The target is UPF0235 protein DDZ73_04820, from Pseudomonadota.

Target sequence: MCDNKFHRWHGSDLELAIRVVTRAKRSEFGQIRNGRLIVRVCASPVAGKANTELLKFLAASFGCSQRDVNLRSGVRSREKRVQIKAPSQIPEILDGSLKRSQAKGNR

Starting nanobody (both chains are numbered sequentially): QLQLVESGGGLVQPGGSLRLSCAASGFGYFLLALAWVRQPHGKGLEYIAQIIGPGGTTYYSDSVKGRFTISRDNAKNTLYLQMNSLKPEDTAMYYCAKSRARGFGEIDYKGQGTQVTVSS

In silico complex, binder last:
């Protein structure tokens, strides 16, 4: 129905489909487009720097350590899949998109 | 500006029950990992219960397992602790805390606390 399939929960772990925009003035979340969350990173597209900033930004945003943020695909692509292990928080800008899974706590 | 405000403490007889509440406000994010910790007078902090993740997975210390129930209301951004079969050993200051998601670990922020006293 709705094309916001940019995420999936696997228990406490969150998987995100994202598109990275480099050379941003600051790292920040953007719109959801074509089933992907836009993530701007304050880094050049130089080998590894954009990915390092992305993982740092996601870890801070979701309240976990950088080792809990795993790049599942798209190491050399702007379109990536990322796993976030057991995030402790959801950024306010995304909470309407991500928090629906808590409504089913009766089991 | 971050606030975790506990309420519901008080004096209760052994075997009694209390329900603690914690209202969260001023965060720029929705909290997924929340805990109750307690501090008996003159002792260190003890983790007693944690709720994590979108599914509300719960963890309990052995000292409260089976007697206490942690829960949350995501719409009200409120955390609860139902305490049953209270014992004098449960007497402590009880704190609501923002925790890390990996079991009982680091506390990122702790409220001011609410006193629970179990005495005849």
């Amino acid at each position: 129905m709705c094309d916001n399939k940019f995420h999936r929960w696997h228990g406490s772990d969150l998987e995100l489909a994202i598109r990275v925009v480099t050379r941003a003035k600051r790292s920040e979340f953007g719109q959801i487009r074509n089933g992907r969350l836009i993530v701007r990173v304050c880094a050049s597209p130089v080998a590894g720097k954009a990915n390092t900033e992305l993982l740092k930004f996601l870890a801070a945003s979701f309240g976990c350590s950088q080792r809990d943020v795993n790049l599942r695909s798209g190491v050399r692509s702007r379109e990536k899949r990322v796993q976030i292990k057991a995030p402790s928080q959801i950024p306010e800008i995304l909470d309407g998109s991500l928090k629906r899974s808590q409504a089913k706590g009766n089991r | 500006q971050l606030q975790l405000v506990e309420s519901g403490g008080g004096l209760v007889q052994p075997g009694g029950s209390l329900r603690l509440s914690c209202a969260a406000s001023g965060f720029g994010y929705f909290l997924l990992a929340l805990a109750w910790v307690r501090q008996p007078h003159g002792k260190g902090l003890e983790y007693i219960a944690q709720i994590i993740g979108p599914g509300g997975t719960t963890y309990y210390s052995d000292s409260v397992k089976g007697r206490f129930t942690i829960s949350r209301d995501n719409a009200k951004n409120t955390l609860y602790l139902q305490m049953n079969s209270l014992k004098p050993e449960d007497t402590a200051m009880y704190y609501c805390a923002k925790s890390r998601a990996r079991g009982f670990g680091e506390i990122d922020y702790k409220g001011q606390g609410t006193q629970v006293t179990v005495s005849s």

All structures and effects on binding here are computed, not measured.

## Design 1: Leu32 to Asp

The binder's Leu32, in CDR1, lies against target residues Pro87 through Ile90 and shares a backbone hydrogen bond with Ser88. Mutating it to Asp is predicted to be highly detrimental to binding. No reliable pose emerges, probably because burying a charge in place of leucine is costly.

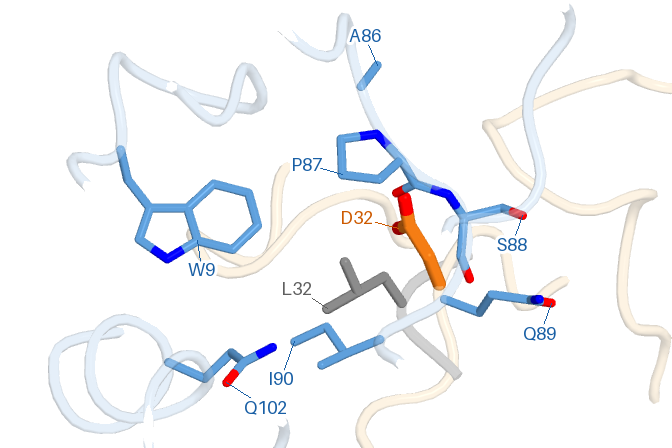
Leu32 (gray) to Asp (orange), laid onto the earlier pose, with target residues including Trp9 and Pro87 through Ile90 in blue. Dashes in these pictures mark polar contacts in a single prediction; the text counts only contacts that most of the models share.

## Design 2: Leu32 to Gln

The same leucine, beside the target's Pro87 and Ile90, becomes Gln. In the calculations, binding weakens sharply. This variant cannot be placed confidently either, which suggests that even an uncharged polar group suits the site poorly.

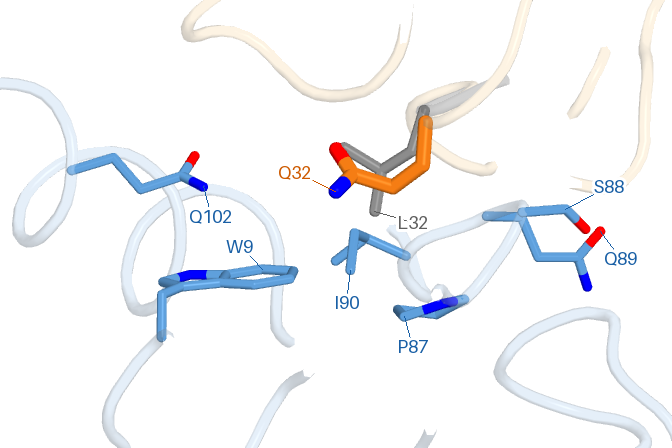
Leu32 to Gln, with target Trp9 and Pro87 through Ile90.

## Design 3: Phe30 to Pro

Phe30 in CDR1 touches the target's Ile90 and Lys99, and pairs its backbone with that of Ile90. The Pro variant shows reduced predicted binding. Its pose is uncertain, but proline lacks an amide hydrogen and restricts the loop, so it may disrupt that pairing.

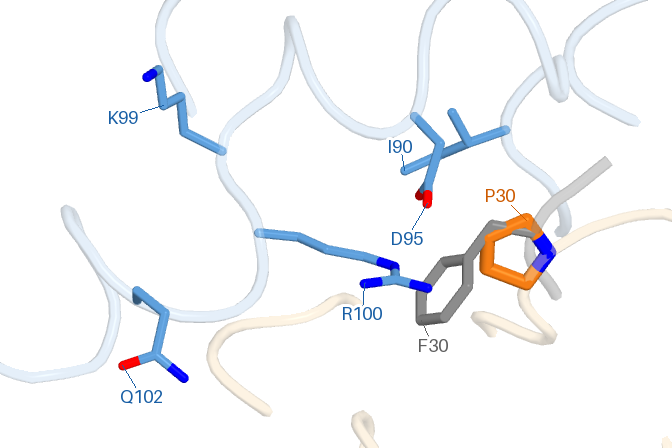
Phe30 to Pro, with target Ile90, Asp95 and Lys99.

## Design 4: Leu32 to His, Arg100 to Asp

Leu32 covers the target's Pro87 through Ile90, while the binder's Arg100, in CDR3, hydrogen-bonds to the target backbone at Gly63. Together, His and Asp are predicted to be very damaging to binding. No dependable complex results. Losing leucine could be enough, though the charge reversal may contribute.

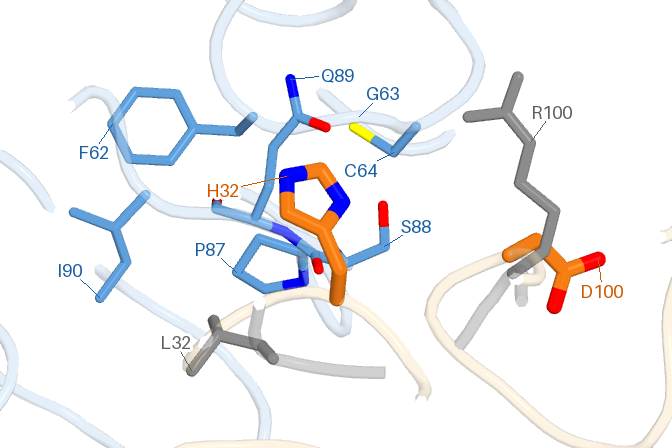
Leu32 to His and Arg100 to Asp, laid onto the earlier pose, with target Gly63 and Pro87 through Ile90.

## Design 5: Gly28 to Asn, Leu31 to Thr

In CDR1, Gly28 makes a backbone hydrogen bond with the target's Glu92, and Leu31 only grazes its Ser88 and Gln89. Modelling indicates much weaker binding with Asn and Thr. There is no trustworthy pose to inspect, and either mutation might alter the loop's shape.

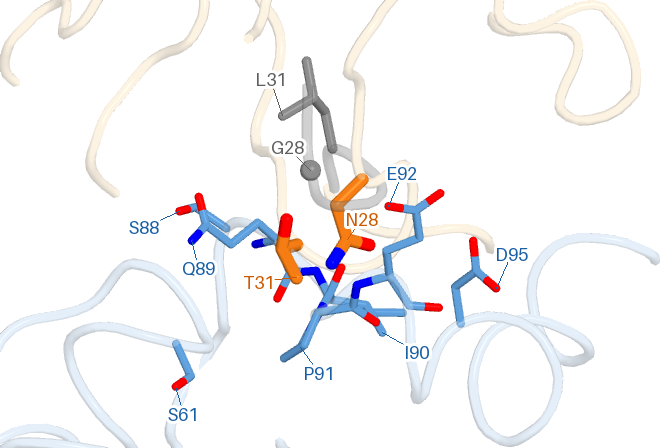
Gly28 to Asn and Leu31 to Thr, laid onto the earlier pose, with target Ser88, Gln89 and Glu92.

## Design 6: Ala101 to Gly

Ala101 in CDR3 rests on the target's Ala86. The Gly variant shows improved predicted binding and replaces the start as the running best. Gly101 hardly reaches Ala86, the binder's Arg100 settles against target Gly63, and its Pro54 loses contact with target Gln102. Glycine's flexibility may let CDR3 sit more comfortably.

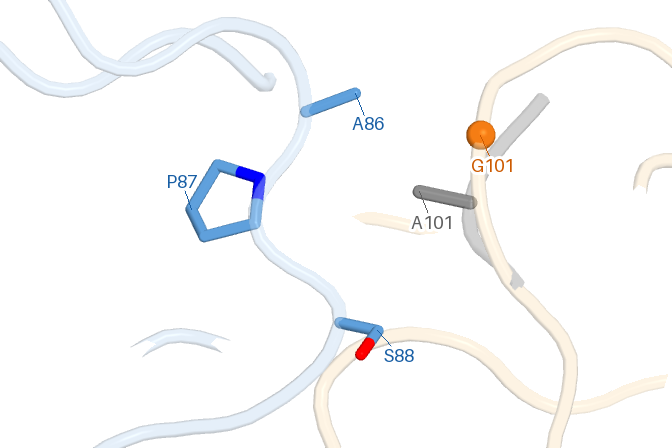
Ala101 to Gly, with target Ala86, Pro87 and Ser88.

## Design 7: Phe30 to Met

Phe30 still contacts the target's Ile90 and Lys99. Applied to the running best, Met is predicted to be detrimental to binding. It keeps the backbone bond and packing with Ile90 but touches target Asp95 instead of Lys99. A flexible, neutral chain may offer that acid too little to repay losing the ring.

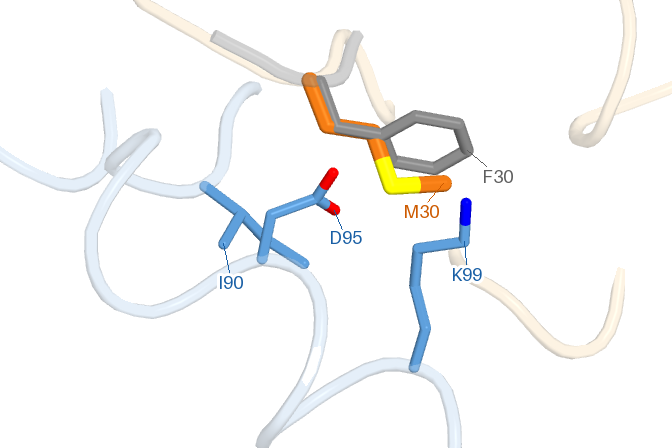
Phe30 to Met, with target Ile90, Asp95 and Lys99.

## Design 8: Ile52 to Leu

Ile52 in CDR2 leans on the target's Ser12. Computed binding is essentially unchanged with Leu, so Ile stays. Leucine keeps the contact, as seems reasonable for a similarly sized hydrophobe, and the binder's Pro54 regains target Gln102.

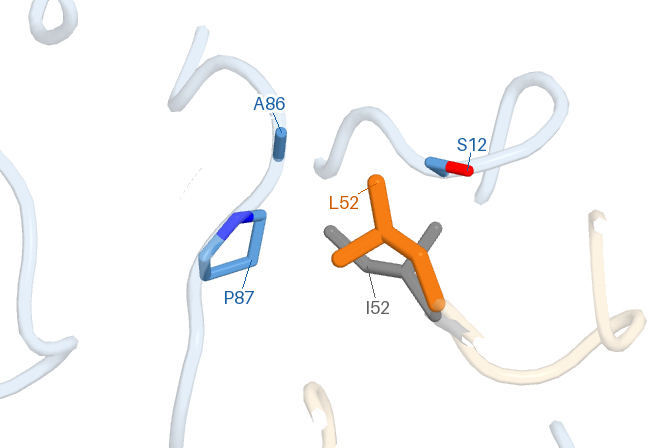
Ile52 to Leu, with target Ser12, Ala86 and Pro87.

## Design 9: Arg100 to His

The binder's Arg100 sits against target Gly63. The His variant shows greatly reduced predicted binding. Histidine only brushes the target's Gly63, Cys64 and Ser88, and may lack the reach or positive charge that suits this loop.

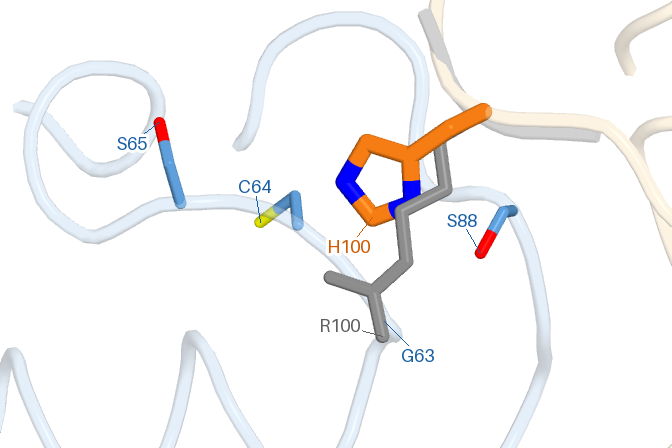
Arg100 to His, with target Gly63, Cys64 and Ser88.

## Design 10: Leu32 to Phe, Gly53 to Tyr

In the running best, Leu32 meets target Trp9 as well as Pro87 through Ile90, and CDR2's Gly53 skims target Ser12. The two aromatic replacements are predicted to harm binding severely. No convincing pose is found. Crowding is plausible, but neither ring can be blamed individually.

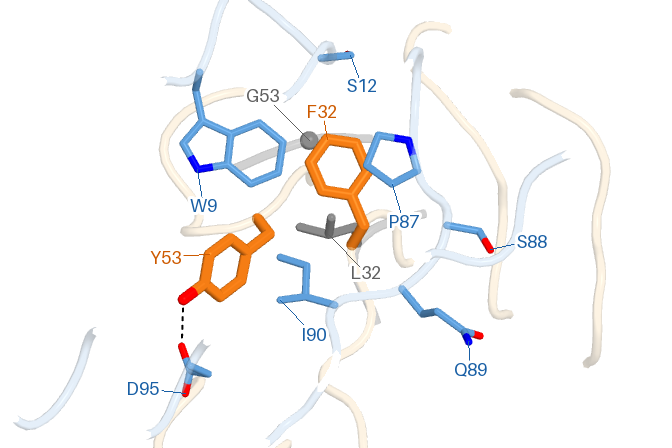
Leu32 to Phe and Gly53 to Tyr, with target Trp9, Ser12 and Pro87 through Ile90.

## Design 11: Tyr29 to Lys, Ile52 to Val

Tyr29 in CDR1 lies along the target's Gln89 and Pro91, while Ile52 meets its Ser12. In the calculations, Lys and Val leave binding about the same, and neither is kept. Lys29 retains Gln89 but not Pro91, and Val52 scarcely reaches Ser12, so the diminished contacts seem to matter little.

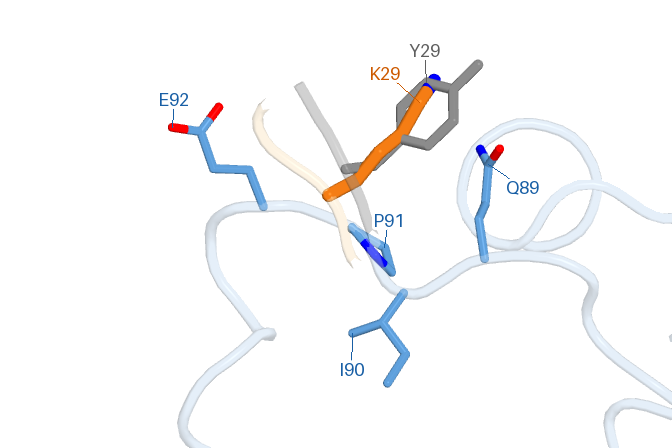
Tyr29 to Lys, with target Gln89 through Glu92.

## Design 12: Pro54 to Ile, Arg100 to His

Pro54 in CDR2 touches target Trp9, and the binder's Arg100 touches target Gly63. The double variant shows reduced predicted binding. Ile54 reaches the target's Trp9 and Lys99, and His100 now packs against Gly63. The loss is smaller than with His100 alone, so Ile54 may partly compensate.

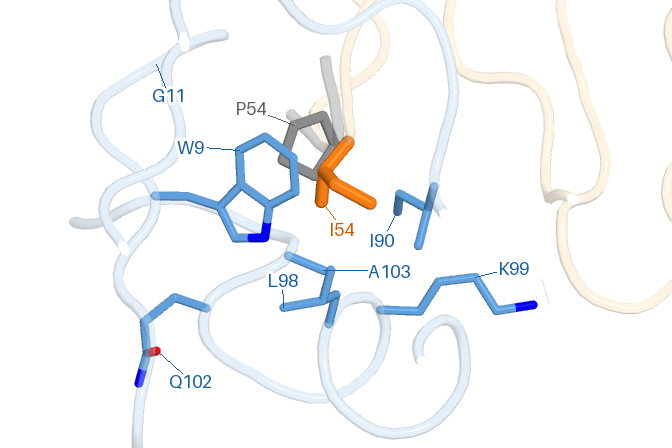
Pro54 to Ile, with target Trp9 and Lys99.

## Design 13: Gly28 to Ser, Phe30 to Arg

Gly28 now only grazes target Glu92, while Phe30 contacts target Ile90 and Lys99. Ser and Arg together are predicted to benefit binding, and they join Gly101 in the new running best. Arg30 preserves the backbone bond and packing with Ile90 and adds a salt bridge to Asp95, on a target helix. Ser28 remains peripheral, and the binder's Arg102 loses contact with target Ala86. The salt bridge is a plausible explanation, though neither mutation is tested alone.

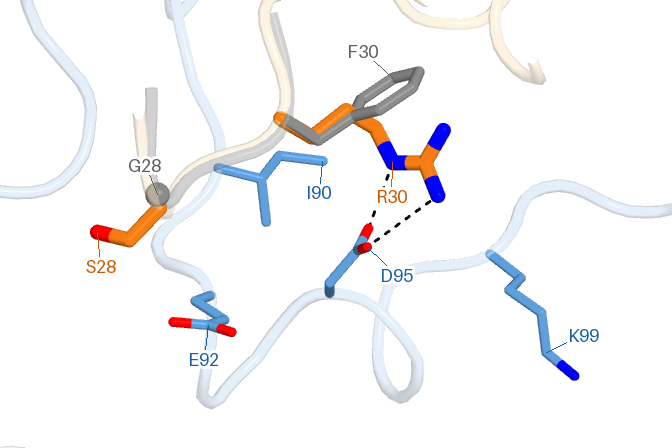
Gly28 to Ser and Phe30 to Arg, with target Ile90, Glu92 and Asp95.

## Design 14: Tyr29 to Gln, Leu32 to His

Tyr29 contacts the target's Gln89 and Pro91, and Leu32 nestles against its Trp9 and Pro87 through Ile90. Modelled binding falls steeply with Gln and His. The pose is unresolved, as with every Leu32 replacement so far, making His32 the likelier cause.

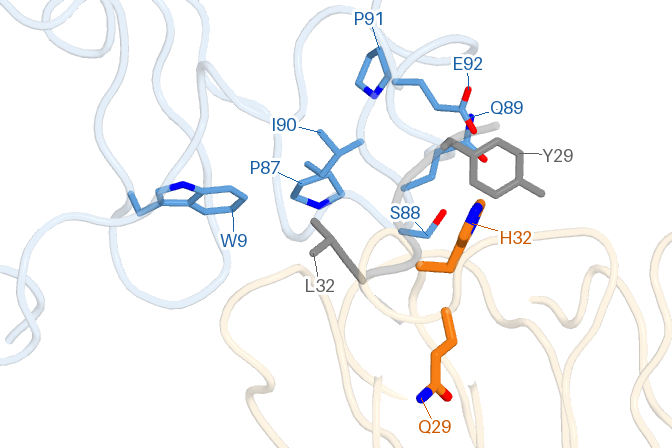
Tyr29 to Gln and Leu32 to His, with target Trp9 and Pro87 through Glu92.

## Design 15: Ala33 to Pro, Pro54 to Ile

Ala33 in CDR1 touches target Ser88 and bonds to its backbone, while Pro54 contacts the target's Trp9 and Arg100. The variant with both mutations shows far weaker predicted binding. It has no reliable pose. Proline could break the backbone bond to Ser88, although Ile54 may share responsibility.

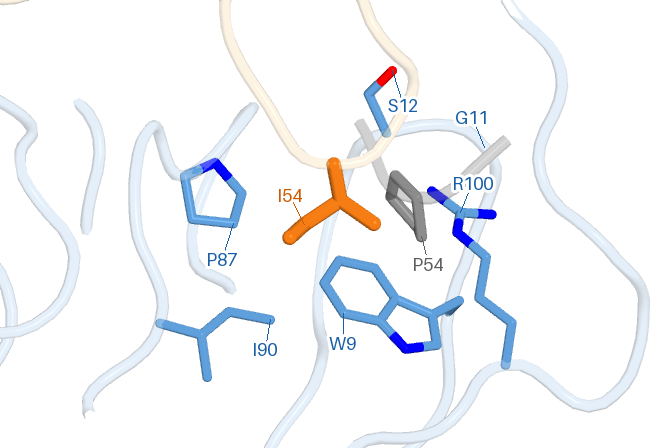
Pro54 to Ile, with the target's Trp9 and Arg100.

## Design 16: Tyr29 to Thr, Pro54 to Tyr

Tyr29 rests on target Gln89 and Pro91, and Pro54 on target Trp9 and Arg100. Introducing Thr and Tyr is predicted to be strongly detrimental to binding. Thr29 meets target Gln89 and Ile90, Tyr54 meets target Trp9 and Lys99, and the binder's Arg102 gains a hydrogen bond to target Ser12 and contact with Ala86. These contacts do not explain so large a loss.

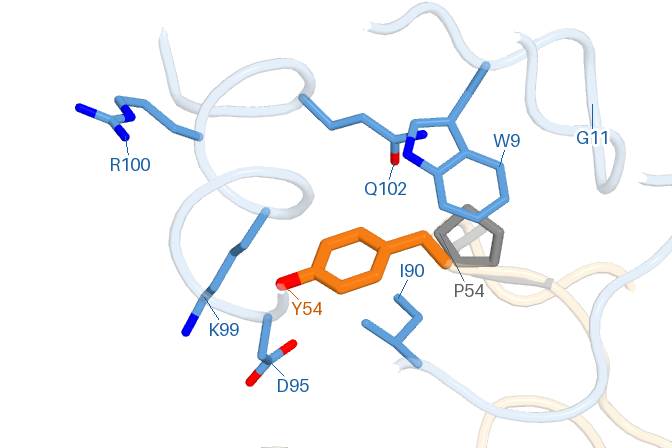
Pro54 to Tyr, with the target's Trp9, Lys99 and Arg100.

## Design 17: Gly53 to Asp

Gly53 makes only glancing contact with target Ser12. The calculations predict weaker binding with Asp. Asp53 also just skims Ser12, and although the binder's Arg102 gains target Ser12 and Ala86, Leu32 loses target Trp9 and Ile52 loses Ser12. Adding a side chain may shift CDR2 and disturb nearby packing.

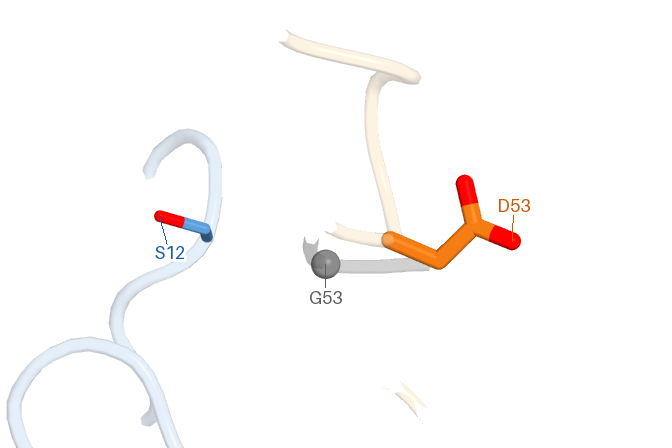
Gly53 to Asp, with target Ser12.

## What the predictions favor

The overall best is design 13, carrying Gly28 to Ser, Phe30 to Arg and Ala101 to Gly. Its predicted binding is far better than the start's, with moderate confidence in the modelled interface.

Final sequence: QLQLVESGGGLVQPGGSLRLSCAASGFSYRLLALAWVRQPHGKGLEYIAQIIGPGGTTYYSDSVKGRFTISRDNAKNTLYLQMNSLKPEDTAMYYCAKSRGRGFGEIDYKGQGTQVTVSS

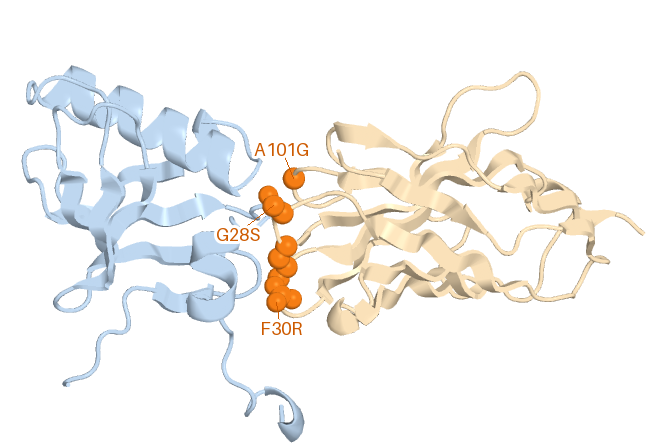
The final complex, with the target pale blue, the binder pale orange and side chains that differ from the start as orange spheres.

The predictions favor a CDR1 that follows the target's Pro87 to Pro91 loop, with backbone hydrogen bonds from binder positions 30, 32 and 33. At its center they favor a medium-sized hydrophobic side chain, Leu32, which also reaches target Trp9. At position 30, arginine, tested alongside Ser28, combines packing on target Ile90 with a charge that complements Asp95.

In CDR3, they favor a long Arg100 against target Gly63, followed by a flexible Gly101. The binder's Lys98 hydrogen-bonds to target Ser88 and Gln89, and its Arg102 forms a salt bridge with target Asp13, though neither is tested by mutation. In CDR2, compact Gly53 and Pro54 appear to suit the surface around target Ser12 and Trp9, while position 52 accepts similar aliphatic residues.

The predictions argue against polar or charged residues at binder position 32, proline where CDR1 pairs with the target backbone, His at 100 and Asp at 53. Aromatic rings at 32, 53 and 54 also look unfavorable, though that evidence comes only from paired mutations.